# Nanobody variants against a GatB/YqeY domain-containing protein

The target was a GatB/YqeY domain-containing protein.

Target sequence: MTQTPLRQRLREALPAAMKARDRPAVTALRATLAAIDNAEAVTTEGGPPESLAIETLPVGVGATEVARRVLTEEDVRRIVRAEADDRERAATEYVELGRPERAEQLRAEAGALLAHL

Starting nanobody (numbered sequentially, not by an antibody scheme): QVQLQESGGGLVQAGGSLRLSCTTSGFSLNSYALSWFRQAPGEEREFVGAIIAIIDITDYADSVKGRFTISRDNAKNTFYLQMNSLKTEDTAVYYCAKGKRLAISHREEGYDYWGQGTQVTVSS

The predicted pose of the binder on its target:
């Protein structure tokens, strides 16, 4: 029983969430995939470190050179867990501020991520 | 309210060691890249090193590799710069910074919040 890598499972879940109009899942999946992509990238002024496994990535406005680090499956799991934990913490804060609608949205976002762990 | 505050700067003899602290509030250390920059008089602010705390990935400027180490203590909302084998050219104001995202950048534009800085002076 071999499970598809977590990063790929998140990528595959995004179109399904879009088709289902599951806005919390779309928001959470997009943000988390971006965080994983960002953790691989190092933006430098002078070029990528030679000792890293490097693959040229598309760069947006303002970035000139990008080096890439290889993430392990455990690294990806930690990032996904951190994204979920941040949403749960923010939701608790919103309950204390008397804003339960925002708290419910954030908990739905966290749940969408936790479903893959 | 995002805040960062450096401490631990001072005067030290060449060859000595010093540990800087950056105490933070208003964000999770696990959600953003965290960095140290420095600025000598008359120069631009330059990258020293950074960490992605959640996965313990670090990166350092060539001039400090092997001498400086970044670490963190999430329970204290603090990250550190351990500076060993200090040289007179390490003299500068040191700043800690919070990344805009979970990505290391050597450029100032990758960071949206900064501390006020702490002076490190290395005497020969």
């Amino acid at each position: 029983m071999t499970q598809t890598p977590l990063r790929q499972r998140l990528r595959e879940a995004l179109p399904a969430a879009m088709k289902a109009r599951d806005r919390p899942a779309v928001t959470a999946l997009r943000a988390t995939l971006a965080a994983i992509d960002n953790a691989e990238a190092v933006t430098t002024e002078g070029g990528p470190p030679e000792s890293l496994a490097i693959e040229t990535l598309p760069v947006g406005v303002g970035a000139t050179e990008v080096a890439r680090r290889v993430l392990t499956e455990e690294d990806v799991r930690r990032i996904v867990r951190a994204e979920a934990d941040d949403r749960e913490r923010a939701a608790t804060e919103y309950v204390e501020l008397g804003r339960p609608e925002r708290a419910e949205q954030l908990r739905a976002e966290a749940g969408a991520l936790l479903a893959h762990l | 309210q995002v805040q960062l505050q450096e401490s631990g700067g001072g005067l030290v003899q060449a060859g000595g060691s010093l540990r800087l602290s950056c105490t933070t509030s208003g964000f999770s250390l696990n959600s953003y890249a965290l960095s140290w920059f420095r600025q000598a008089p008359g120069e631009e602010r330059e990258f020293v090193g950074a960490i992605i705390a959640i996965i313990d990935i670090t990166d350092y400027a060539d001039s400090v590799k092997g001498r400086f180490t970044i670490s963190r203590d999430n329970a204290k909302n603090t990250f550190y710069l351990q500076m060993n084998s200090l040289k007179t050219e390490d003299t500068a104001v040191y700043y800690c910074a919070k990344g805009k995202r979970l990505a290391i950048s050597h450029r100032e534009e990758g960071y949206d919040y900064w501390g006020q800085g702490t002076q490190v002076t290395v005497s020969s």

All structures and binding effects described here were computed, and none was measured in an experiment.

## 1. S105A

The first mutation removed the hydroxyl of Ser105, a binder CDR3 residue that only grazed target Thr43. Computed binding went down sharply, and the starting sequence remained the working design. The variant could not be placed reliably on the target. Such a light contact did not explain the loss, though the hydroxyl may have helped shape the loop.

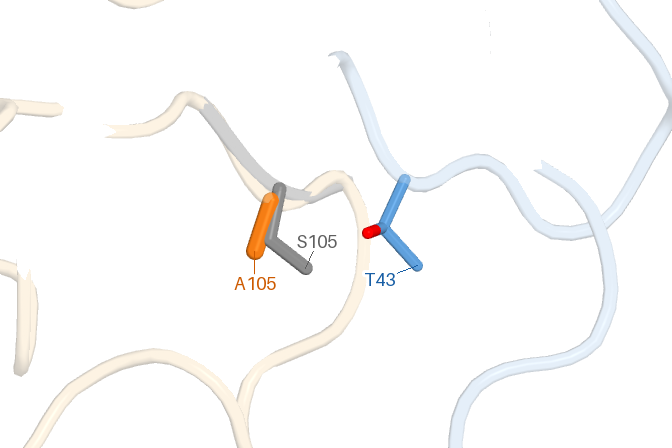
S105A overlaid on the earlier pose near target Thr43, with the old side chain gray, the new one orange and target residues blue. These views use one predicted model apiece and draw its polar contacts as dashes; the description keeps to bonds found in a majority of the models.

## 2. I54V

In CDR2, binder Ile54 lay against Arg78 and Ala82 on a target helix, and I54V shortened it by one carbon. This was predicted to stabilize the complex greatly, and the variant became the working design. Val54 still met target Arg78 but exchanged Ala82 for Ile79. The smaller branched side chain probably fitted the helix better while remaining hydrophobic.

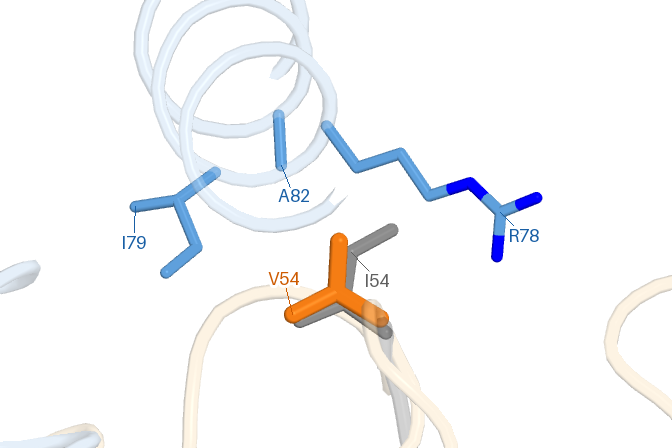
I54V with target Arg78, Ile79 and Ala82.

## 3. I104V and E109L

Two binder CDR3 residues changed together. Ile104 rested on target Val42 and shared a backbone hydrogen bond with Thr43, while Glu109 brushed target Glu50. The variant was predicted to bind far worse and was dropped. Val104 kept both interactions, Leu109 had no lasting partner, and binder Thr58 lost its backbone hydrogen bond to target Arg69. Reduced hydrophobic bulk or the lost charge may have mattered, but neither mutation was tested alone.

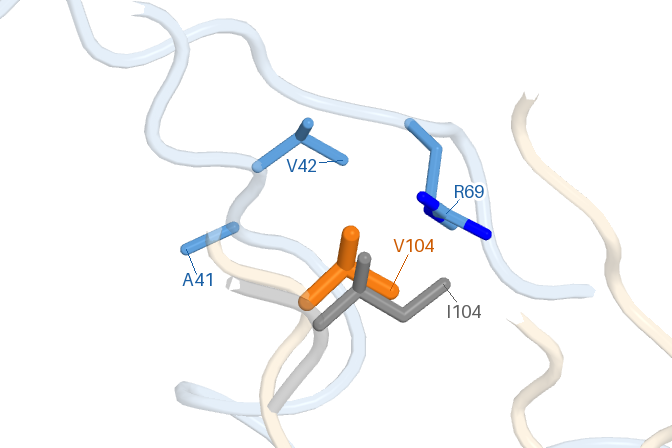
I104V with target Ala41, Val42 and Arg69.

## 4. V54E

V54E introduced a negative charge where binder Val54 touched target Arg78 and Ile79. Computed binding fell steeply, so valine stayed. No dependable binding geometry emerged. Although glutamate could in principle pair with the arginine, the cost of stripping water from a carboxylate beside the isoleucine probably outweighed that attraction.

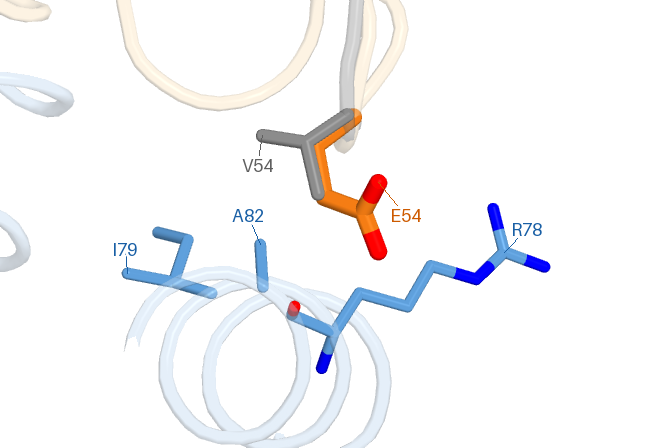
V54E overlaid on the earlier pose, with target Arg78, Ile79 and Ala82.

## 5. I55T

Binder Ile55 in CDR2, which contacted Asp75 and Ile79 on the same target helix, was changed to threonine. The mutation was predicted to destabilize the complex severely and was not kept. The nanobody's placement became uncertain. Threonine is branched like isoleucine but smaller and more polar, so it likely covered target Ile79 less effectively.

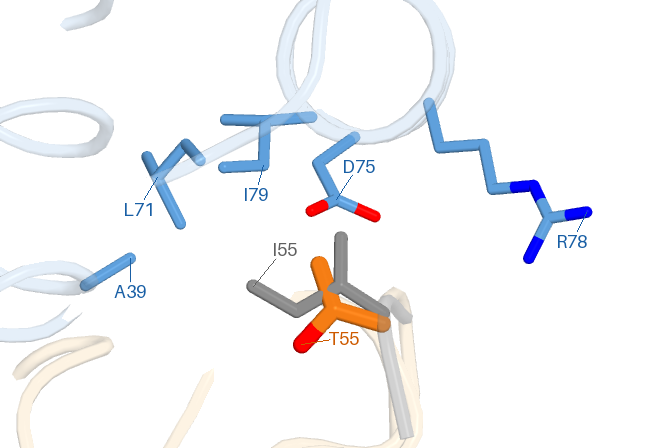
I55T overlaid on the earlier pose, with target Ala39, Leu71, Asp75, Arg78 and Ile79.

## 6. R101N and S105Y

This CDR3 pair replaced binder Arg101, which leaned on target Asn38, and binder Ser105, which in the working design hydrogen-bonded to target Glu50. A large drop in computed binding followed, and both mutations were discarded. The model was too uncertain to assign new contacts. As in the first variant, losing Ser105 may have disturbed the loop, but R101N could also have contributed.

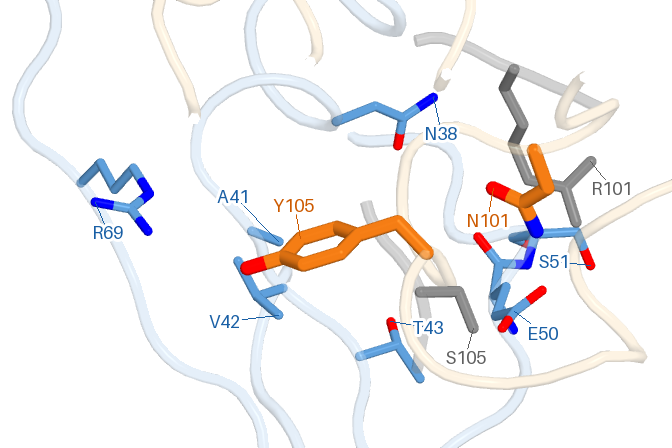
R101N and S105Y overlaid on the earlier pose, with target residues including Asn38, Thr43 and Glu50.

## 7. S31N and A103S

Before these mutations, binder Ser31 in CDR1 only skimmed target Ala82 and Asp86, and binder Ala103 in CDR3 sat against target Asn38. The variant was predicted to bind better, and both changes joined I54V in the working design.

Asn31 hydrogen-bonded to the backbone of target Ala82 and packed against Asp86. Ser103 retained target Asn38 and added a hydrogen bond to the backbone of Ala41. These bonds plausibly outweighed the loss of the one between the binder's Thr58 backbone and target Arg69, although the gain could not be assigned to either mutation.

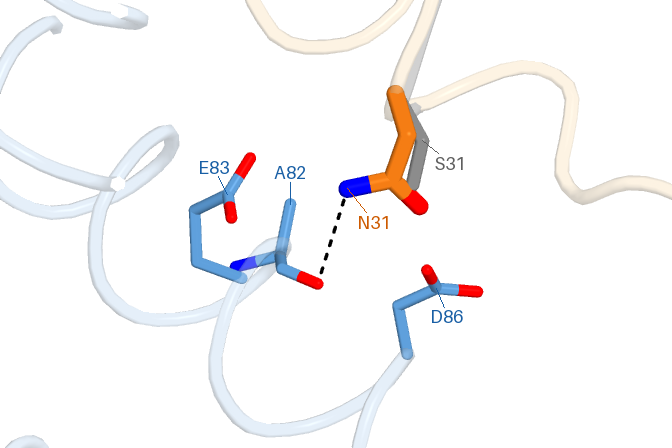
S31N with target Ala82, Glu83 and Asp86.

## 8. L102V

L102V shortened binder Leu102, a CDR3 residue nestled among target Ala35, Ala39 and Ile79. Computed binding went down by a wide margin, and leucine was retained. The variant had no well-defined bound position. Valine, which branches closer to the backbone, probably could not span this hydrophobic patch.

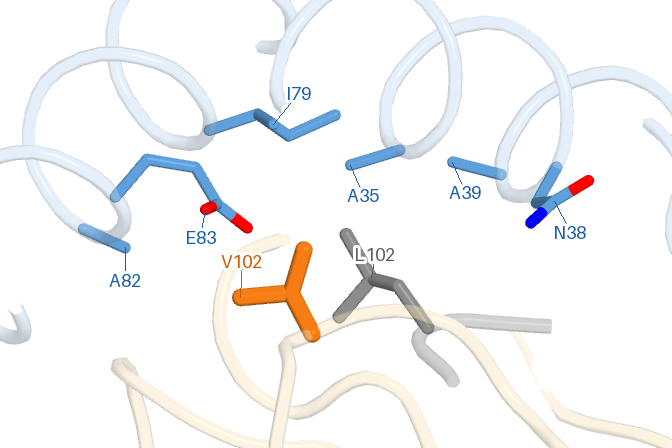
L102V with target residues including Ala35, Asn38, Ala39 and Ile79.

## 9. L102Y

The same binder leucine was next replaced by tyrosine, offering an aromatic ring to target Ala35, Ala39 and Ile79. This variant was predicted to bind much worse and was set aside. It too lacked a reliable placement. Tyrosine may have been too bulky or polar, and together the two substitutions suggested a site closely matched to leucine.

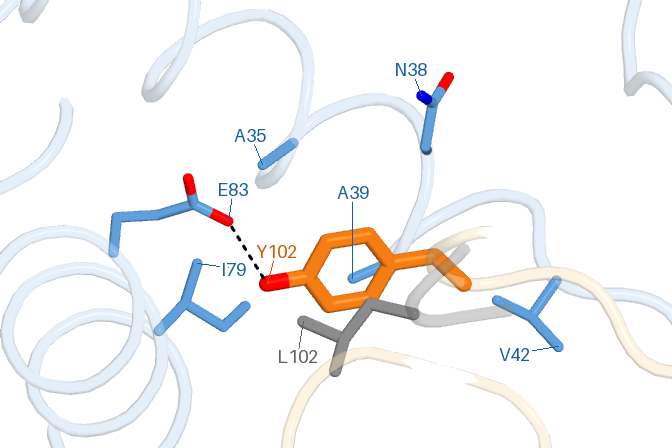
L102Y with target residues including Ala35, Ala39, Ile79 and Glu83.

## 10. R107S

Binder Arg107 in CDR3 lay against Gly47 in a target loop and hydrogen-bonded to its backbone. Replacing it with serine left computed binding essentially unchanged, and the working design kept arginine. Ser107 made only a glancing contact with target Thr43. The arginine's interactions therefore seemed to add little, perhaps because water competed for them.

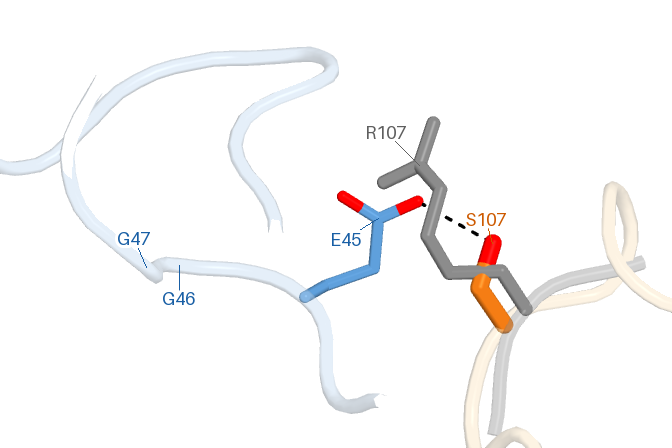
R107S with target Glu45, Gly46 and Gly47.

## 11. S103F and R107L

Hydrophobic residues replaced binder Ser103, which touched target Asn38 and bonded to the Ala41 backbone, and binder Arg107, which engaged target Gly47. The pair was predicted to destabilize the complex strongly and was not carried forward. The nanobody adopted a different pose, with Phe103 on target Asp86 and Arg87, and Leu107 on target Glu93 and Leu97. Because position 107 had tolerated serine, crowding by phenylalanine was a plausible cause, though it was not isolated.

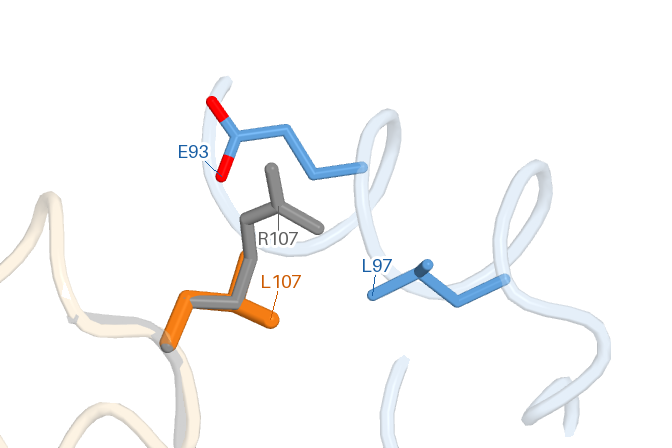
R107L with target Glu93 and Leu97, the earlier binder overlaid on the variant's pose.

## 12. K100L

K100L removed the charge from binder Lys100, a CDR3 residue with no persistent target contact. Computed binding dropped substantially, so lysine stayed. Leu100 found no steady partner either, yet the nanobody sat differently on the target. Direct contacts did not account for this result, and the lysine may instead have supported the conformation of CDR3.

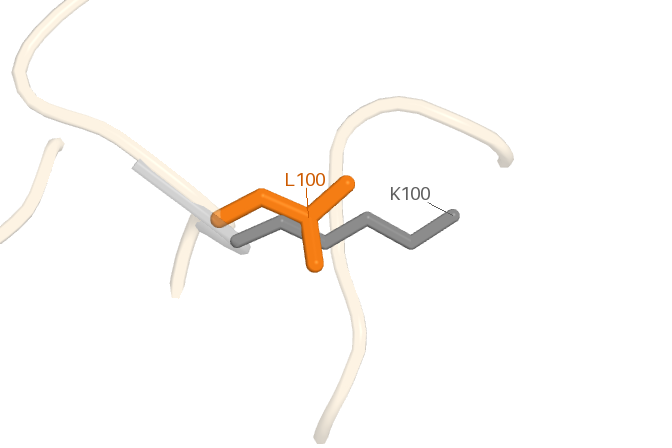
K100L, with the earlier binder overlaid on the variant's pose and no target residue near enough to draw.

## 13. R101H

Histidine replaced binder Arg101, which at this stage contacted target Asn38 and formed a salt bridge with Glu50. Computed binding went up, and R101H entered the working design. His101 stayed against target Asn38 without the salt bridge. Binder Leu102 gained contact with that same asparagine, while binder Ser103 lost its bond to target Ala41. The compact ring may have let CDR3 settle more closely around the asparagine, offsetting both losses.

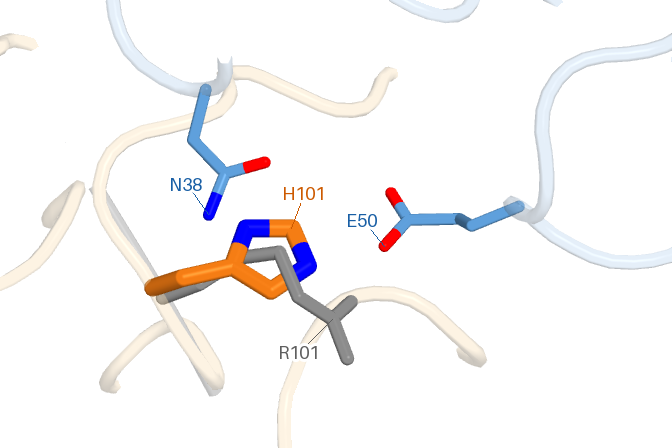
R101H with target Asn38 and Glu50.

## 14. V54Q

V54Q placed a neutral amide where binder Val54 met target Arg78 and Ile79. The variant was predicted to bind far worse, leaving the working design as it was. Its bound arrangement could not be established. Since glutamine fared like glutamate, length and polarity were likelier problems than charge alone.

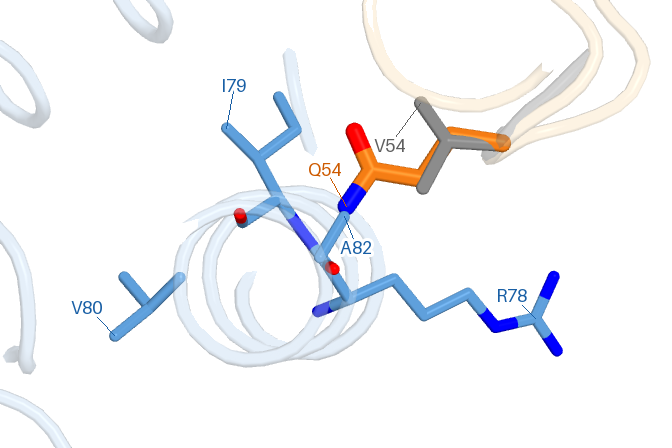
V54Q overlaid on the earlier pose, with target Arg78, Ile79, Val80 and Ala82.

## 15. R107Y and G110K

These CDR3 mutations changed binder Arg107, by then resting on target Glu45, and binder Gly110, which had no stable contact. They were predicted to destabilize the complex, and neither was adopted. Tyr107 touched target Glu45 and Gly47 and hydrogen-bonded to the latter's backbone, while Lys110 made no lasting contact. The added interactions did not explain the decline. Losing glycine's flexibility might have strained the loop, but the two effects were not separated.

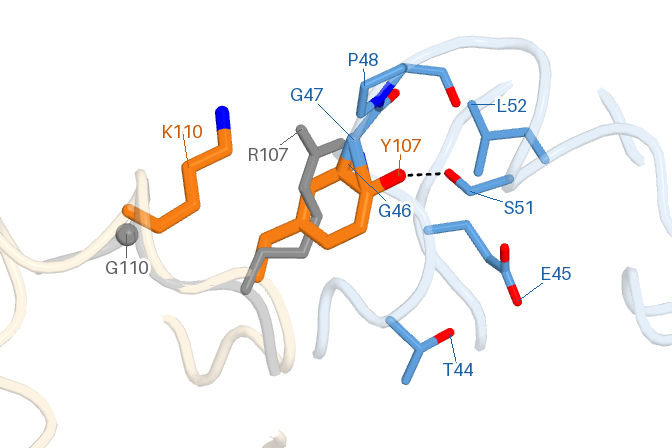
R107Y and G110K with target residues including Thr44, Glu45, Gly46 and Gly47.

## The resulting design

The best design was variant 13, which carried S31N, I54V, R101H and A103S. It was predicted to bind far better than the starting nanobody, and its interface was modelled with confidence.

Final sequence: QVQLQESGGGLVQAGGSLRLSCTTSGFSLNNYALSWFRQAPGEEREFVGAIIAVIDITDYADSVKGRFTISRDNAKNTFYLQMNSLKTEDTAVYYCAKGKHLSISHREEGYDYWGQGTQVTVSS

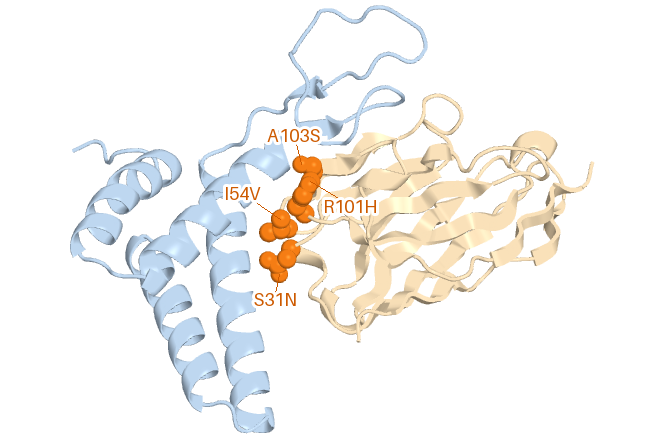
The final complex, with the target pale blue, the binder pale orange and the side chains that differ from the start as orange spheres.

## What the target wants from a binder

The predictions favored closely sized aliphatic side chains on the target's helices. Binder Val54, Ile55 and Leu102 converged on target Ile79, with the leucine also reaching Ala35, Asn38 and Ala39. Binder Ile52 and Ile57, which were never varied, added packing on target Ala39 and Arg69, respectively.

Around this core, the models preferred compact polar residues. Binder His101 lay against target Asn38, while binder Asn31 and Ser103, favored as a pair, ended up hydrogen-bonded to the target backbone at Ala82 and Asn38. Binder Ile104 and His106 paired their backbones with that of target Thr43, their side chains covering target Val42 and Thr44. Binder position 107 accepted either arginine or serine.

The predictions argued against long polar side chains at binder position 54, threonine at 55, and shrinking or enlarging Leu102. Evidence against a bulky residue at 103 or a shorter one at 104 came only from paired mutations. They also favored leaving binder Lys100 and Ser105 in place, since even residues with little direct contact may hold CDR3 in the shape this target requires.